# Side-chain swaps in a nanobody modelled against a YlxR domain-containing protein

Target, a YlxR domain-containing protein from Chloroflexota: MYQTKHIPIRTCVGCGAKEPQKNFIKIIRTKEKSIVIKLNNISDKDKSEGRSVYLCRSFNCWTEAIKKGKIERNIKANLSDKDKIIISEYMAKYRL

Starting nanobody binder, numbered sequentially along the chain: QVQLQESGGGLVQAGGSLRLSCAASGISLSENIMAWYRQTPGKQRERIAIIIFLGITNYVDSVKGRFTISRDDAKNTMYLQMNSLIPEDTAVYYCNLNRLPRNPYVQFWGRGTQVTVSS

All structures and outcomes here are computed predictions, not measurements, and real binding may differ.

## CDR2 and the target helices, with the edge of CDR3

Round 1 introduces p.Ile52Gln into the binder's CDR2, and predicted binding is greatly reduced. In the starting design, Ile52 lies against Lys84, Ile85 and Ser88 on a target helix. The glutamine variant cannot be placed on the target with confidence. A polar amide is probably a poor substitute for a branched hydrocarbon beside target Ile85. The starting design remains the incumbent, the best design so far and the basis for the next swap.

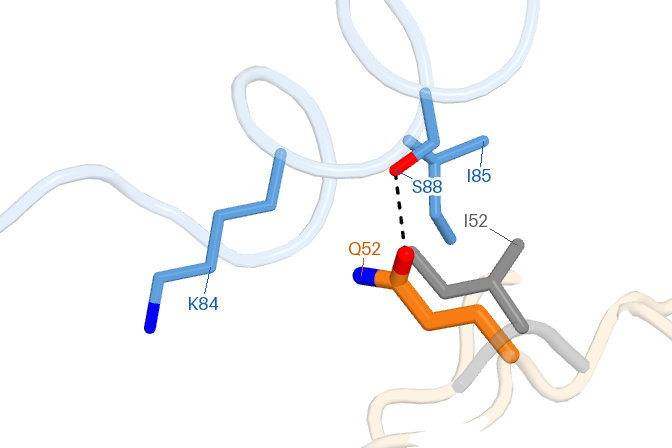
The p.Ile52Gln swap beside target Lys84, Ile85 and Ser88, with the old side chain gray, the new one orange and target residues blue. Throughout, dashed lines are the polar contacts of just the one model drawn; the discussion ignores those that don't recur across predictions.

Round 2 tests p.Leu54Tyr/p.Ile56Val, which is predicted to bind worse and is dropped. Binder Leu54 normally meets target Lys67, while Ile56 covers target Asp81, Lys84 and Ile85. The variant has no reliable binding geometry. Tyrosine adds bulk at one site and valine removes a carbon at the other, so either could spoil the fit.

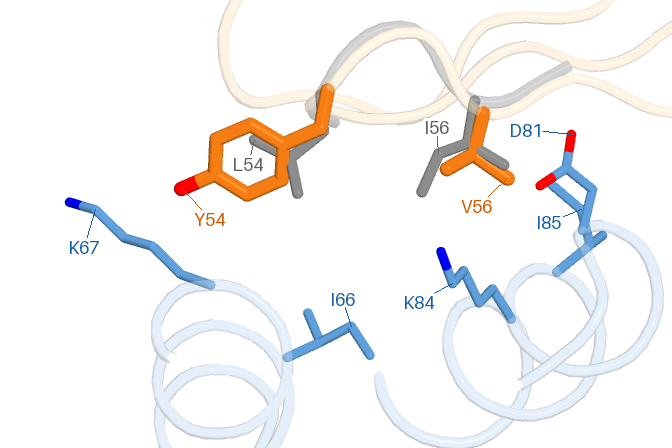
The p.Leu54Tyr/p.Ile56Val swaps with target Ile66, Lys67, Asp81, Lys84 and Ile85.

In round 3, the CDR3 swap p.Asn103Arg leaves predicted binding unchanged. Asparagine and arginine both only graze Arg95 in a target loop, which may explain why the added length and positive charge matter little. The incumbent stays.

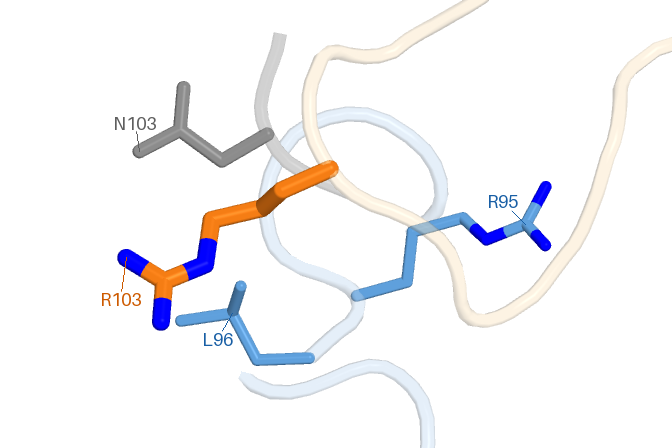
The p.Asn103Arg swap near target Arg95 and Leu96.

With p.Ile52Phe/p.Asn103Arg in round 4, the modelled interface deteriorates sharply, and neither swap is kept. No dependable arrangement replaces the packing of binder Ile52 against target Lys84, Ile85 and Ser88. Because the arginine alone is neutral, suspicion falls on phenylalanine, which is hydrophobic but may be too broad and rigid for this site.

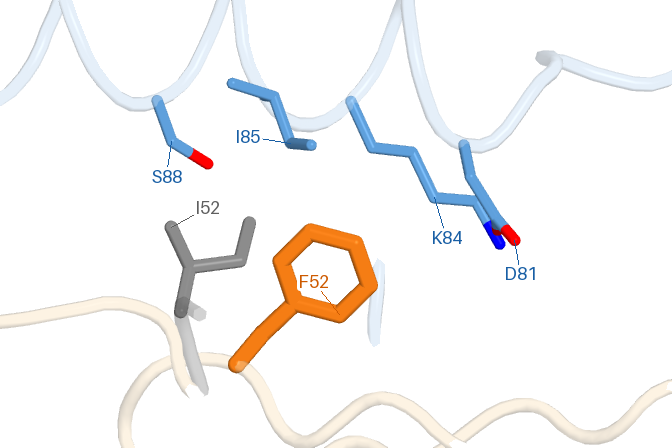
The p.Ile52Phe swap with target Asp81, Lys84, Ile85 and Ser88.

Round 5 makes p.Phe53Leu/p.Thr57Asn, a pair expected to reduce affinity severely. In the incumbent, binder Phe53 rests on a largely hydrophobic patch formed by target Phe59, Trp62, Thr63 and Ile66, whereas Thr57 only brushes target Asp81 and Ile85. The variant's placement is uncertain, and it is discarded. Loss of the aromatic ring is the likelier cause, although the two swaps are not tested separately.

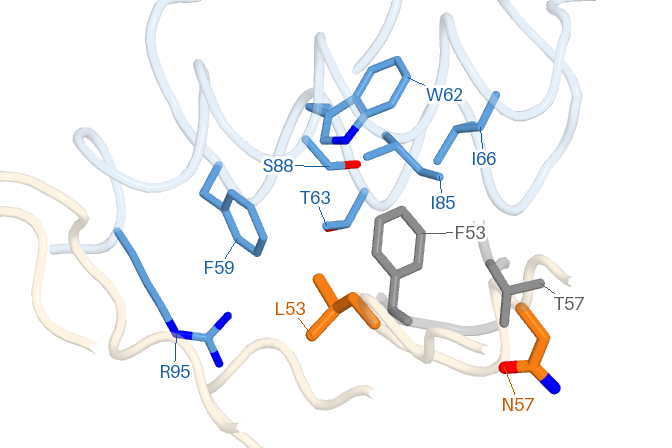
The p.Phe53Leu/p.Thr57Asn swaps with target residues including Phe59, Trp62, Thr63, Ile66 and Ile85.

The swap in round 6, p.Ile52Trp, is predicted to be very harmful and is rejected. Isoleucine's fit against target Lys84, Ile85 and Ser88 again gives way to a poorly defined complex. Taken with glutamine and phenylalanine, tryptophan suggests that binder position 52 needs both nonpolar character and a compact shape.

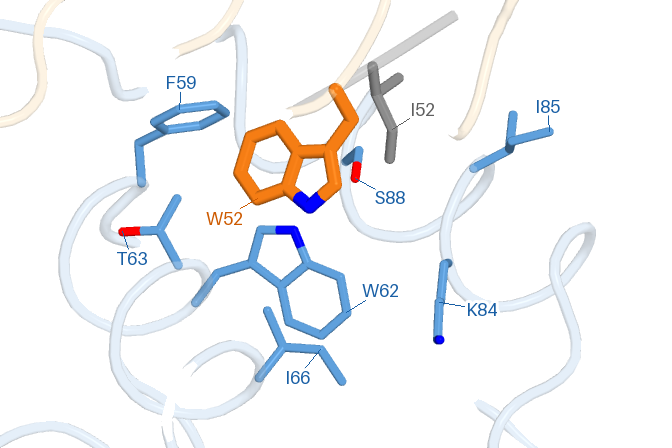
The p.Ile52Trp swap among target Phe59, Trp62, Thr63, Ile66, Lys84, Ile85 and Ser88.

## Target Glu89 and the aromatic patch

Round 7 makes p.Asn98Gln in CDR3, and predicted binding is improved. Binder Asn98 has no consistent contact with the target, but Gln98 forms a hydrogen bond to target Glu89. The extra methylene apparently carries the same amide group within reach of the carboxylate. This variant becomes the incumbent.

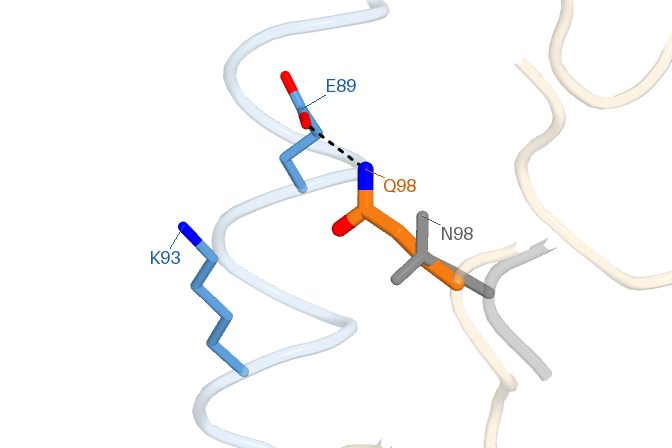
The p.Asn98Gln swap with target Glu89 and Lys93.

In round 8, p.Phe53Tyr is expected to reduce affinity. Tyrosine retains the contacts with target Phe59 and Thr63 but loses those with Trp62 and Ile66, and binder Leu54 now meets target Ile66 instead. The added hydroxyl plausibly keeps the ring from settling against the nonpolar patch. The binder retains Phe53.

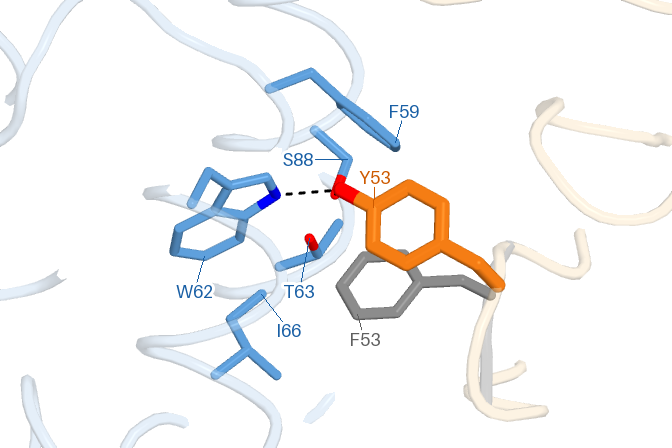
The p.Phe53Tyr swap with target Phe59, Trp62, Thr63, Ile66 and Ser88.

## The Arg95 loop and the CDR2 contact surface

Round 9 combines p.Pro101Ser/p.Asn103Arg, and the modelled interface improves. Binder Pro101 leans on target Phe59, whereas Ser101 only skims target Arg95. Binder position 103 exchanges a backbone hydrogen bond to Arg95, present in the current incumbent, for packing against that residue. Nearby, binder Leu100 and Arg102 gain backbone hydrogen bonds to Arg95, and Leu100 reaches target Met91, although binder Phe53 loses touch with target Phe59.

Removing proline's ring may free CDR3 to lie along the target loop. The neutral result of round 3 also points toward serine, but that swap is never tested alone. Both are carried forward.

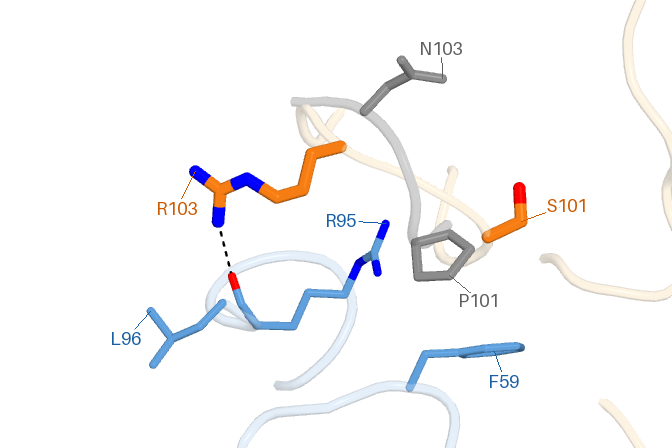
The p.Pro101Ser/p.Asn103Arg swaps with target Phe59, Arg95 and Leu96.

The round 10 variant, p.Ile50Met, is predicted to bind far worse and is set aside. Binder Ile50 contacts target Ile85, and methionine extends to Glu89 as well. Binder Asn58 and Arg103 gain contacts with target Ile85 and Leu96, respectively, but binder Ile52 parts from target Lys84 and Ser88. The longer, more flexible side chain may disturb the seating of CDR2, at a cost that the new contacts do not repay.

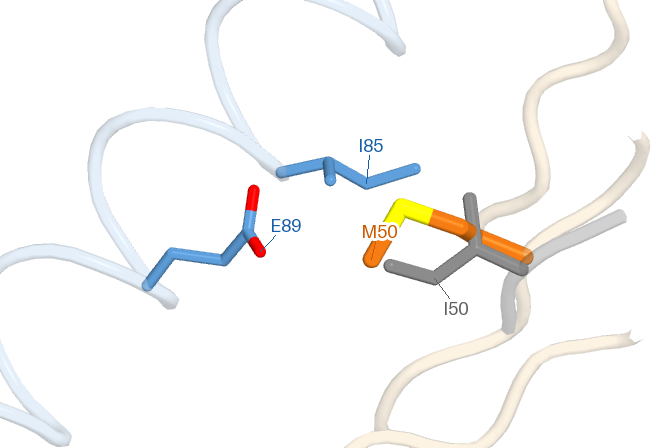
The p.Ile50Met swap beside target Ile85 and Glu89.

Round 11 tries p.Phe53Gly, and predicted binding is again greatly reduced. Glycine removes the ring that covers target Trp62, Thr63 and Ile66, and no trustworthy complex emerges. The loss of buried surface, perhaps with a looser backbone, is the probable cause. The incumbent stands.

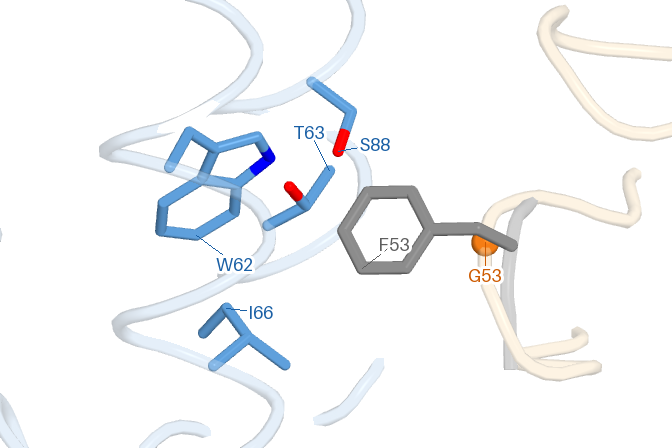
The p.Phe53Gly variant laid onto the earlier design's pose, with target Trp62, Thr63, Ile66 and Ser88.

## CDR3 between target Phe59 and Arg95

In round 12, p.Arg102Gly/p.Arg103Asn is predicted to be harmless but no improvement, so it is not adopted. Binder Gly102 preserves the backbone hydrogen bond to target Arg95, and Asn103 replaces packing on that residue with a hydrogen bond. Binder Glu31 now meets target Phe59, while binder Arg99 gains a backbone hydrogen bond to Arg95 but brings a like charge close to it. Neither replaced arginine appears essential.

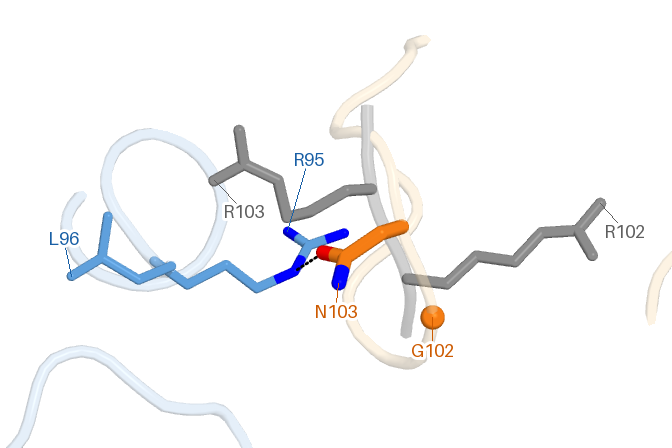
The p.Arg102Gly/p.Arg103Asn swaps near target Arg95 and Leu96.

Round 13 introduces p.Ser101Asp, which is expected to reduce affinity greatly and is dropped. Like serine, aspartate makes only glancing contact with target Arg95, now also brushing Leu96, and no salt bridge forms. Binder Arg102 loses its backbone hydrogen bond to Arg95, while binder Ile52 and Leu100 separate from target Lys84 and Met91, respectively. New packing by binder Phe53, Asn58 and Tyr105 does not compensate. A carboxylate without a good partner may pull the loop out of position.

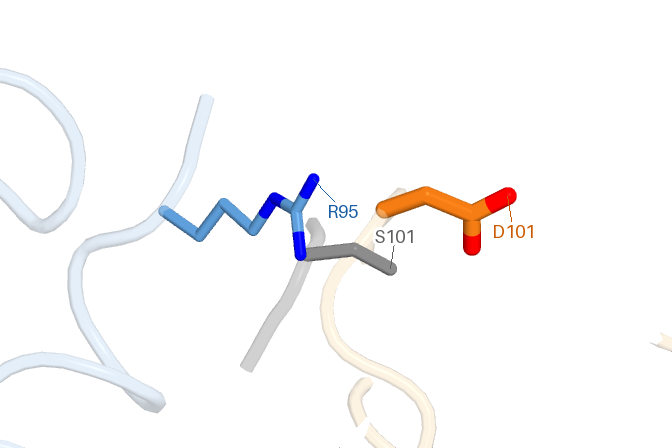
The p.Ser101Asp swap beside target Arg95.

With p.Arg99Leu/p.Ser101Trp in round 14, the modelled interface deteriorates. Binder position 99 scarcely reaches target Ala92 with either side chain. Trp101 lies against target Phe59 and Arg95 and makes a backbone hydrogen bond to the latter, yet binder Ile52 and Leu100 again lose target Lys84 and Met91. The indole may gain local contact at the expense of the wider fit, though a contribution from Leu99 cannot be excluded. Neither swap is retained.

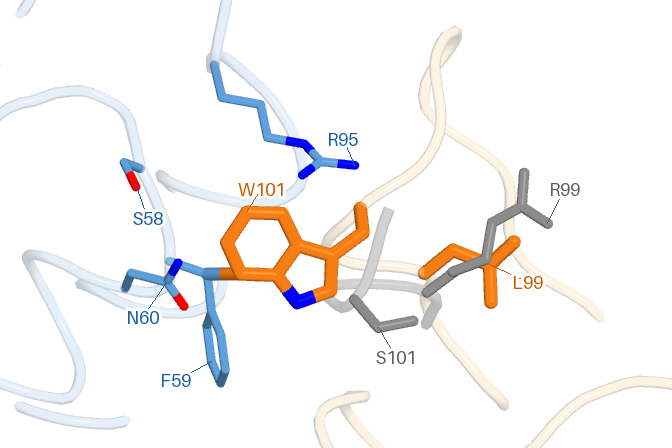
The p.Arg99Leu/p.Ser101Trp swaps with target Ser58, Phe59, Asn60 and Arg95.

Round 15 makes p.Leu100Val, which is expected to enhance affinity. Valine keeps leucine's contacts with target Phe59 and Ala92 while giving up Met91 and the backbone hydrogen bond to Arg95. Elsewhere, binder Phe53 regains target Phe59, Gln98 adds packing against target Glu89, and Arg103 meets target Leu96. The shorter, beta-branched side chain may let the surrounding binder surface sit closer. The result also suggests that losing the Met91 contact does not by itself explain the previous two rounds. Val100 joins the incumbent.

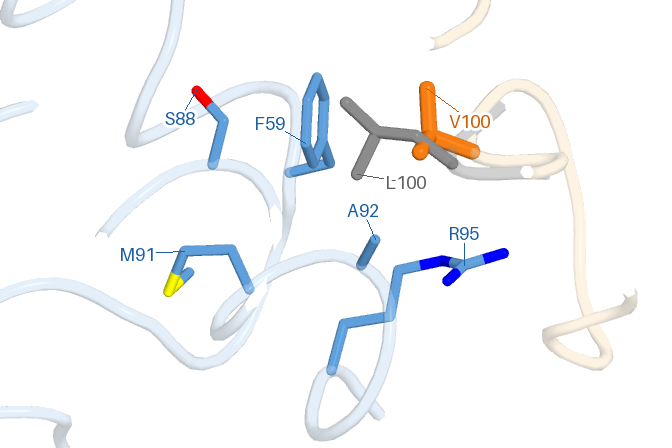
The p.Leu100Val swap with target Phe59, Ser88, Met91, Ala92 and Arg95.

After p.Arg102Ser in round 16, predicted binding is unchanged. Serine makes the same backbone hydrogen bond to target Arg95 as arginine does, and as glycine does in round 12. This binder position therefore seems to act through its main chain. The incumbent keeps Arg102.

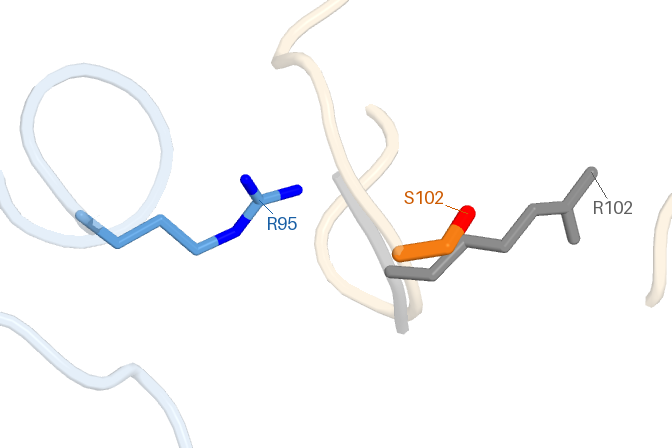
The p.Arg102Ser swap beside target Arg95.

## CDR1

Round 17 tests p.Glu31Asp, which is predicted to be neutral and is not carried forward. Neither side chain makes a persistent contact with the target, so shortening this binder residue while keeping its charge presumably leaves the interface undisturbed.

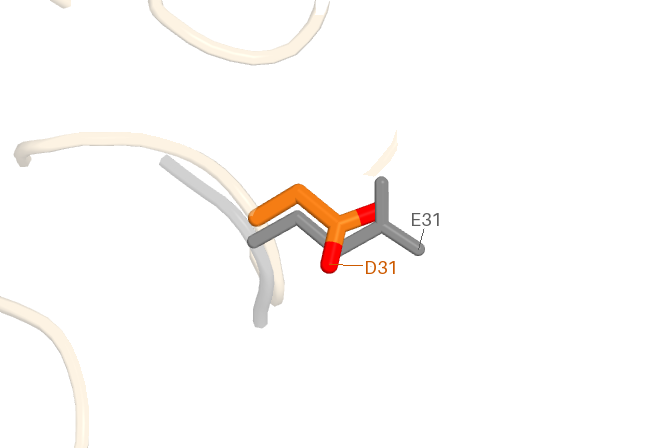
The p.Glu31Asp swap, with no target residue close enough to be drawn.

## The interface as a whole

The best design comes from round 15 and carries p.Asn98Gln/p.Leu100Val/p.Pro101Ser/p.Asn103Arg, all in CDR3. It is predicted to bind far better than the starting nanobody, and its interface is modelled with confidence.

Its sequence is: QVQLQESGGGLVQAGGSLRLSCAASGISLSENIMAWYRQTPGKQRERIAIIIFLGITNYVDSVKGRFTISRDDAKNTMYLQMNSLIPEDTAVYYCNLQRVSRRPYVQFWGRGTQVTVSS

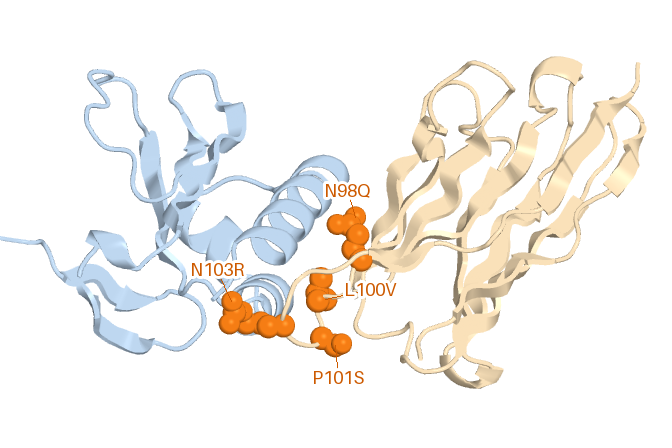
The final complex, with the target pale blue, the binder pale orange and side chains that differ from the start shown as orange spheres.

The predictions favor a closely fitted, hydrophobic CDR2. Binder Ile50, Ile52 and Ile56 gather around target Ile85, Phe53 covers target Phe59, Trp62, Thr63 and Ile66, and Leu54 lies against target Lys67. Target Glu89 takes a hydrogen bond from binder position 98, where glutamine is preferred to asparagine, and a salt bridge from framework Arg47. Binder Ile33 adds packing on target Ser88 and Glu89, and Tyr105 on target Ala92 and Lys93, although these two and Arg47 are never varied.

Along CDR3, the predictions favor valine at position 100 against target Phe59 and Ala92, probably a small uncharged residue at 101, and a backbone at 102 placed to bond with target Arg95. Binder positions 31, 102 and 103 tolerate the alternatives tried. The predictions argue against methionine at 50, glutamine or aromatic rings at 52, removing or hydroxylating the ring at 53, and aspartate or possibly a bulky ring at 101. They also disfavor swaps that add local contacts while loosening the existing fit of CDR2 against the target helices.